# Side-chain swaps in a nanobody against a UPF0102 protein

The target was CVV42_18390, a UPF0102 protein from an unclassified Candidatus Riflebacteria bacterium, possibly represented here by a single domain. The site ran along a helix near its N-terminus and a neighbouring strand near its C-terminus.

Target sequence: MSEARKQLGNRGEDLALTHLEALGMRLVDRNYRWRGGEIDLIMRDGNILVFAEVRSKSGVGHGTPLETINYKKRRQIERCARQYLAHKKVSPDVCCRFDAVGVLIQKDGSVKIEHIPDAFRLGE

Starting nanobody: QVQLVESGGGLVQAGGSLRLSCAASGRGFSRKAFGWFRQAPGKEREFVAVVGPRGRTTDYAHSVKGRFTISRDNAKNTVYLQMNSLKPEDTAVYYCAVLRPLPGNIGEFYWGQGTQVTVSS

Predicted complex (target, then binder):
């Protein structure tokens, strides 16, 4: 992975985090990794535990950052989230949600953030 | 609407320090994320720093990490950029920016008119 792509991903994740915080969510954890999966951001939205996938893109491309979340990636996120719930001993009564956040960093330095709450469910 | 007024720019020698201020008007300052961008002559505007609503989440461009510090004072509705160890490459117009929520779950930065920082060798 190129240094430029690593910087884009790190920048996008922090921008997404500031956006989710501005919506009233609070950070619980980030970059939780387990057996080939990773959850970028773990947030609390009131009583709901939110697992957020962040995708970043730069330049003048036509696609949105969020069009790249395929079935395989969702399954990885789901497995990692189930491990997180078990590892942290989160009560089975806690409501959980999966969000997607796309961050487009454009050539002129402008930033556009798209947030899709409830982008997928466990088992979907 | 949020209005942003930058101040504190000027001429400074390399190695010096400068503190930029951004007065934000409008409602909801404490719920908003803010940042700084800059544009050098002949270059695209670039990200410098961002700070979340509670002041905990920050990020910096690699070129300024360790030298610049973004902060906010929610009581004064003001965002700051402390710039230390300035280099001639830091010469640019510096823009305060606010991350605005828009319909459709969209966030975009809106920025002010900017303040000039010139670093002489």

All structures and effects on binding came from computational prediction, and none was measured. Residues are numbered sequentially along each chain, without an antibody numbering scheme. Every swap was made in the nanobody, on the best design so far.

## CDR3 along the target strand

The predicted effect of N105G on binding was negative. N105 in CDR3 had rested against the target's H115 and shared a backbone hydrogen bond with it. Glycine kept the bond but lost the packing, suggesting that asparagine's side chain mattered to the local fit.

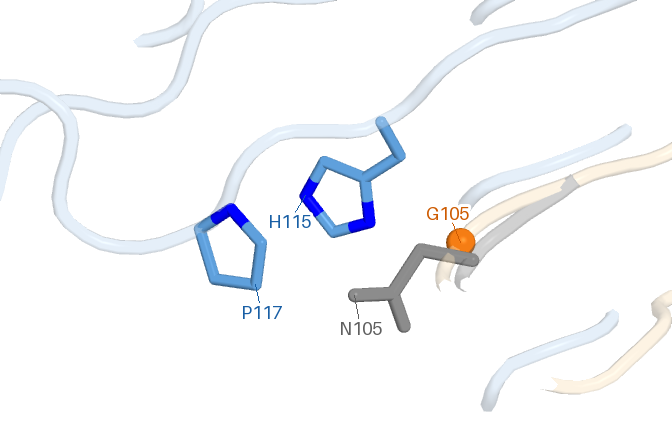
N105G near the target's H115 and P117, with the old side chain gray, the new one orange and target residues blue. The close-ups each come from a single predicted structure, whose polar contacts are dashed; a bond that most other predictions lack is treated as absent in the text.

## CDR2 beside the helix

Predicted affinity after G52N stood far below that of the best design so far. G52 in CDR2 had only grazed the target's T18 and E21, and the variant had no reliable pose. The spot may have needed glycine's small size or unusual backbone freedom.

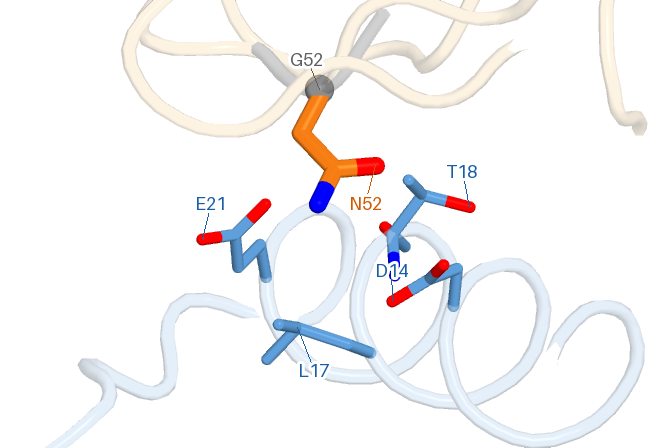
G52N laid onto the earlier pose, with the target's D14, L17, T18 and E21.

For R54E, modelled binding was higher, and the swap was kept. R54 in CDR2 had lain against the target's R26, putting positive charge next to positive charge. Glutamate made no consistent target contact, so relief of repulsion seemed a likelier cause than a new attraction. Framework residue F37 also gained packing on the target's V111.

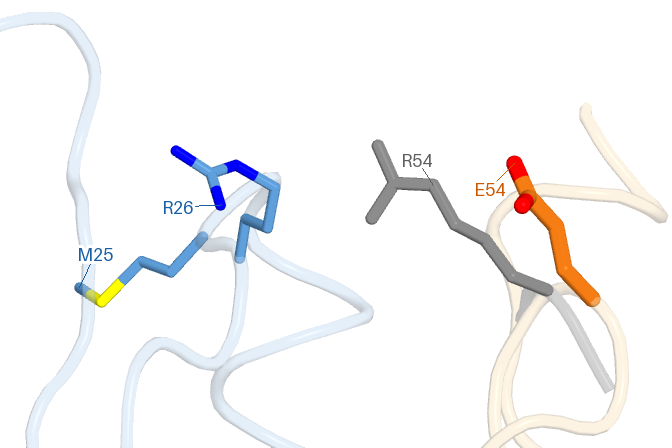
R54E near the target's M25 and R26.

R56G had a strongly negative effect on computed binding. R56 in CDR2 had merely brushed the target's E21, yet the variant could not be placed with confidence. So light a contact did not explain the loss, though the arginine may have supported the loop's shape or offset nearby acidic charge.

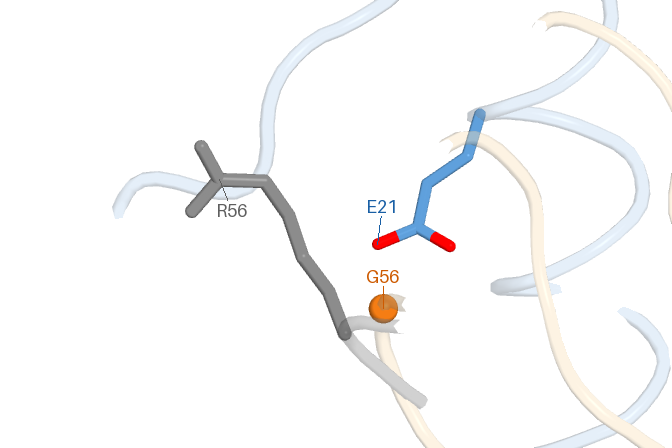
R56G laid onto the earlier pose, with the target's E21.

## CDR3 between helix and strand

After L99I, expected affinity fell far below that of the best design so far. L99 in CDR3 had bridged the target's H19 on the helix and I113 on the strand, and the variant lacked a dependable pose. Isoleucine is similarly hydrophobic but branches closer to the backbone, so shape probably mattered.

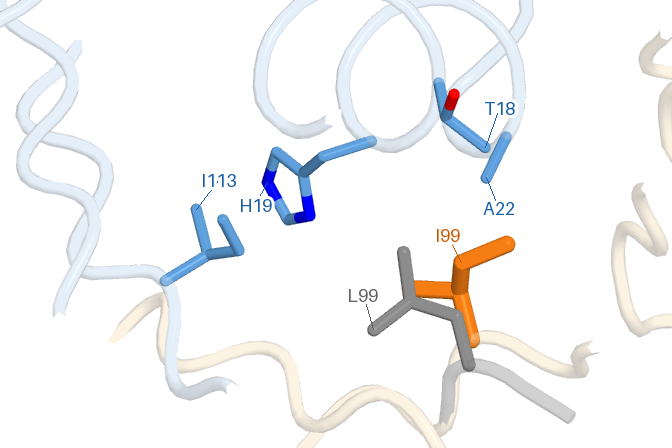
L99I with the target's T18, H19, A22 and I113.

For L99N, predicted binding was also much lower. Asparagine branches where leucine does, but it put a polar amide in place of the hydrocarbon that had met the target's H19 and I113. Again no convincing pose emerged, suggesting that the position needed both leucine's shape and its nonpolar surface.

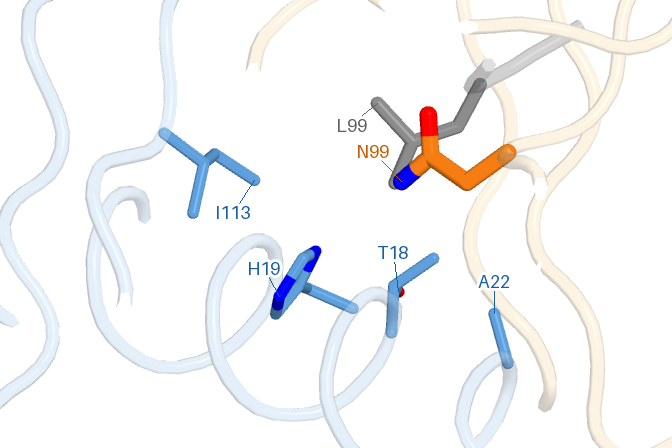
L99N with the target's T18, H19, A22 and I113.

## Both loops on the helix face

The modelled effect of T57W was strongly negative. T57 in CDR2 had sat against the target's L17 and T18 and hydrogen-bonded to E21. Tryptophan leaned on the target's D14 instead, and the nanobody shifted, with F37, V50 and P53 losing their respective contacts to the target's V111, L15 and E21. The ring was probably too bulky for a spot suited to a small hydroxyl-bearing side chain.

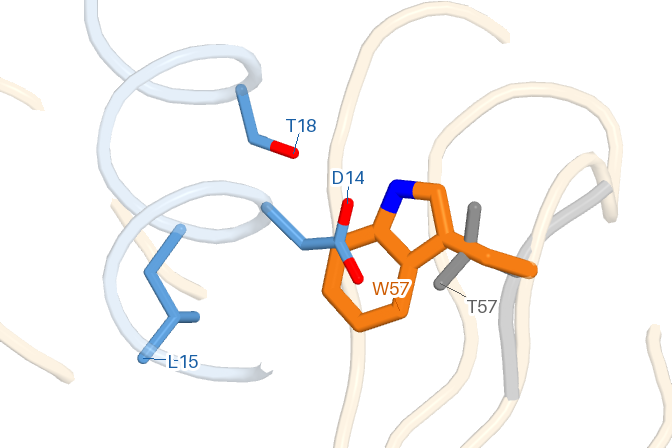
T57W with the target's D14, L15 and T18, the old binder laid onto the new pose.

With P101L, predicted affinity rose above that of the best design so far, and the swap joined R54E. P101 in CDR3 had made no lasting target contact, whereas leucine reached H19, A22 and L23 on the target helix. Covering this largely nonpolar patch apparently outweighed the contacts that lapsed between the nanobody's F37, H62 and L99 and the target's G109, Q7 and I113, respectively.

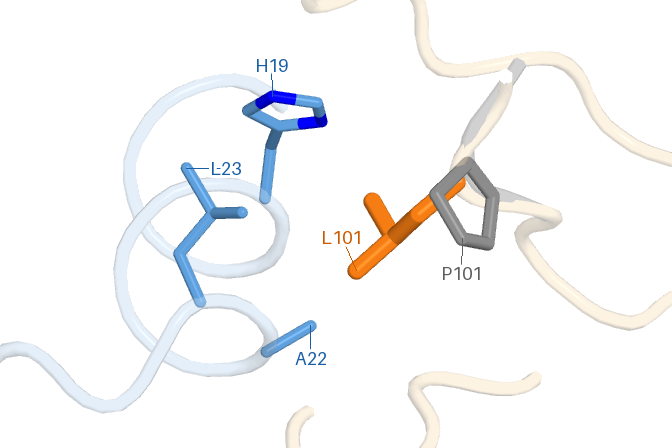
P101L with the target's H19, A22 and L23.

## The far end of the strand

For N105K, computed binding was much lower. Lysine kept asparagine's backbone hydrogen bond and packing with the target's H115, and even reached P117. These contacts did not account for the drop. Taken with N105G, the result suggested a preference for asparagine that went beyond simply touching H115.

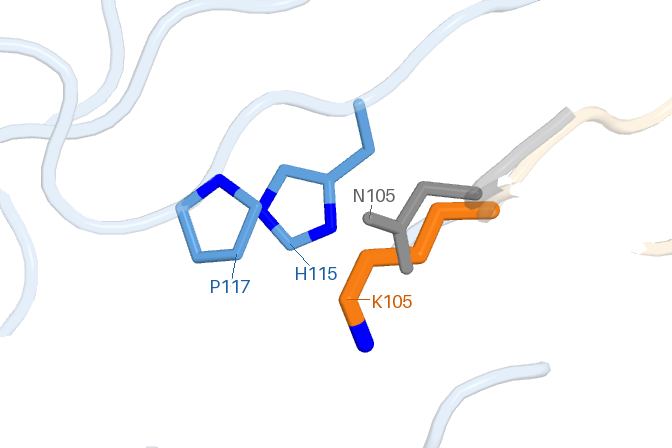
N105K with the target's H115 and P117.

## Around the C-terminal end of the helix

P53E had a strongly negative predicted effect. P53 in CDR2 had nestled against the target's E21 and A22, while glutamate only skimmed A22. The nanobody's F37, F47 and T57 picked up helix contacts, but E44, T57 and W111 let go of the target's K107, L17 and S110, respectively. Losing proline's rigid ring and bringing an acid near the target's E21 could both have hurt.

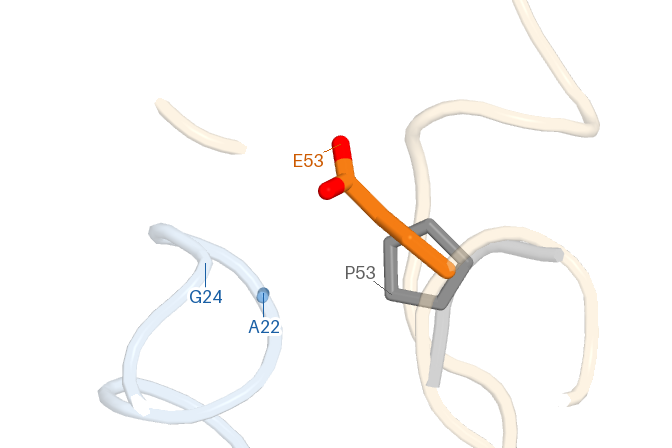
P53E with the target's A22 and G24, the old binder laid onto the new pose.

Modelled affinity after P53D stood far below that of the best design so far. The shorter acid kept none of proline's packing on the target's E21 and A22, the pose moved, and the nanobody's T57 again left the target's L17. CDR3 gained N105 packing on the target's P117 and a backbone hydrogen bond from F109 to the target's V111, evidently without compensating. Neither acid seemed able to stand in for the ring.

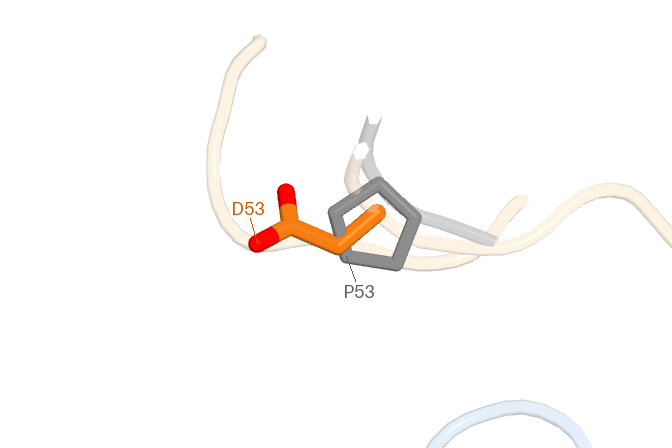
P53D, with the old binder laid onto the new pose and no target residue close enough to draw.

For L99D, expected binding was much lower. By now L99 was packing on the target's H19 alone, but replacing it still left no trustworthy pose. A charge is costly to bury, and the result fitted the idea that this position needed a leucine-shaped hydrophobe.

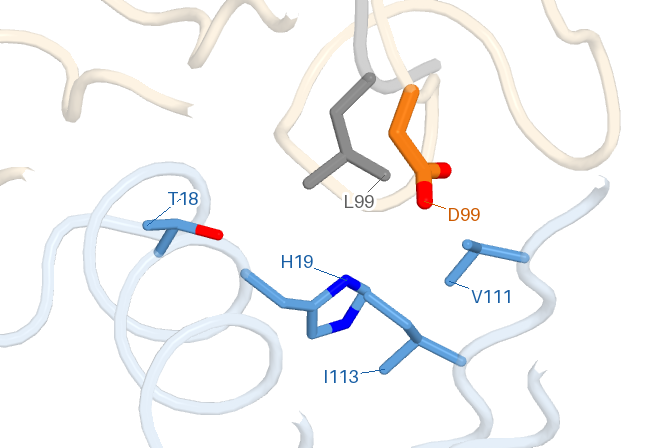
L99D laid onto the earlier pose, with the target's T18, H19, V111 and I113.

## The N-terminal part of the helix

The computed effect of D59G was positive, and it was carried forward with R54E and P101L. D59 in CDR2 had formed a salt bridge with the target's R11 in the starting design, but by this trial it was just pressing against the like-charged D14. Glycine hardly touched D14, while the nanobody's V50, T57 and H62 gained packing on the target's D14, E21 and Q7, respectively. Removing the repulsion plausibly let the nanobody settle against the helix.

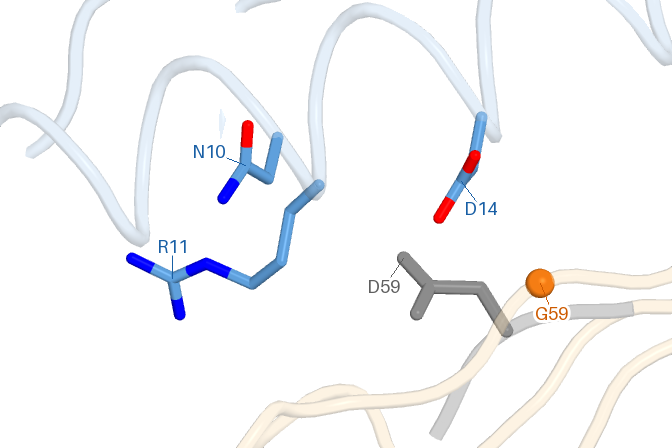
D59G with the target's N10, R11 and D14.

## CDR1 and CDR3 near the target's A22

Predicted affinity after R31K was about level with that of the best design so far, so R31 stayed. Both arginine and lysine at this CDR1 position made only glancing contact with the target's A22. A charge-preserving swap at the rim probably had little to disturb.

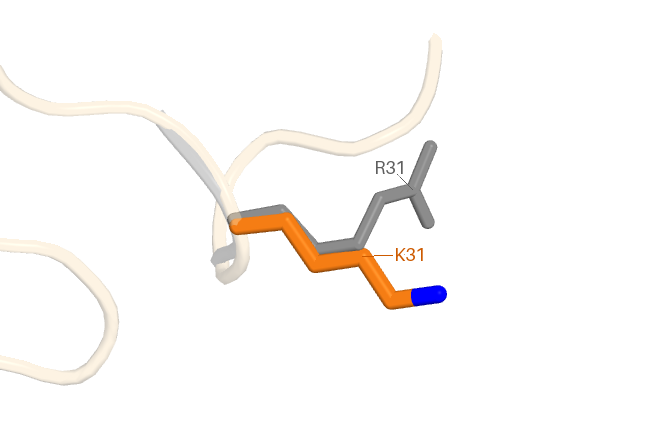
R31K, with no target residue close enough to draw.

For L101H, modelled binding held roughly steady, and leucine was retained. L101 had been packing on the target's H19 and A22. Histidine kept those contacts, reached L23 and hydrogen-bonded to H19. Elsewhere the nanobody's V50 and T57 traded helix contacts, and E44 lost the target's K107. Covering this patch seemed to matter more than whether the side chain was polar.

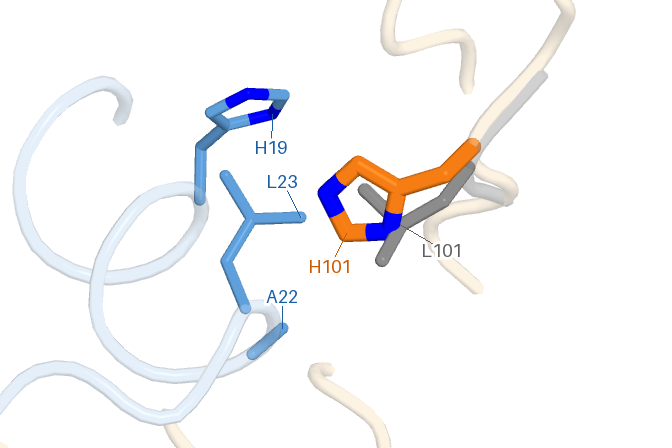
L101H with the target's H19, A22 and L23.

## The middle of the strand

G107R had a strongly negative effect on predicted binding. G107 in CDR3 had shared a backbone hydrogen bond with the target's I113, and the variant yielded no credible pose. Such close backbone pairing probably left little room for a long, charged side chain.

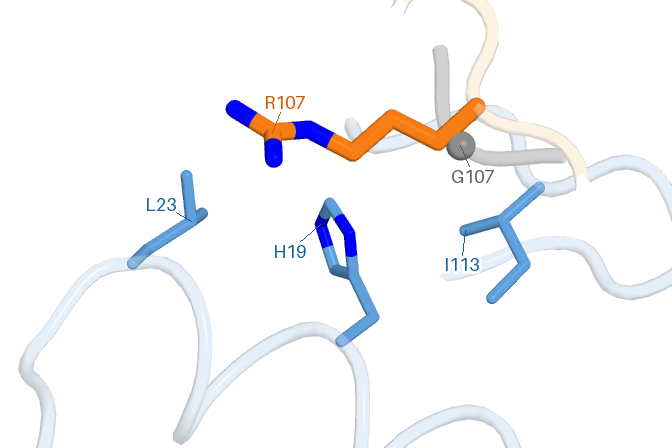
G107R with the target's H19, L23 and I113.

## The whole interface

The best design overall was R54E/D59G/P101L. It was predicted to bind far better than the starting nanobody, and its interface was modelled with confidence.

Final nanobody: QVQLVESGGGLVQAGGSLRLSCAASGRGFSRKAFGWFRQAPGKEREFVAVVGPEGRTTGYAHSVKGRFTISRDNAKNTVYLQMNSLKPEDTAVYYCAVLRLLPGNIGEFYWGQGTQVTVSS

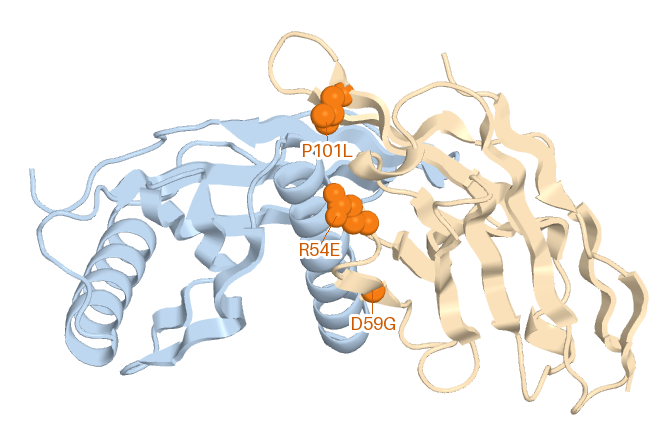
The final complex, with the target pale blue, the nanobody pale orange and the side chains that differ from the start as orange spheres.

The predictions favored a binder that held helix and strand together. Along the strand, they favored nanobody N105 and G107, whose backbones hydrogen-bonded to the target's H115 and I113. The nanobody's I106, E108 and F109 and framework residues F37 and W111 also packed along this strand, though none was varied.

On the helix, they favored leucine at nanobody position 99 against the target's H19, and leucine or histidine at 101 over H19 and A22. In CDR2, they favored glycine at 52, proline at 53 against the target's E21 and A22, and threonine at 57 hydrogen-bonding to E21.

The predictions disfavored bulk at nanobody positions 52, 57 and 107, acids at 53, and even a conservative change at 99. They also favored removing like charges at 54 and 59, which had faced the target's R26 and D14. That rule had a limit: the nanobody's R56 ended up close to the target's R26, yet arginine had been strongly preferred over glycine when that position was tested.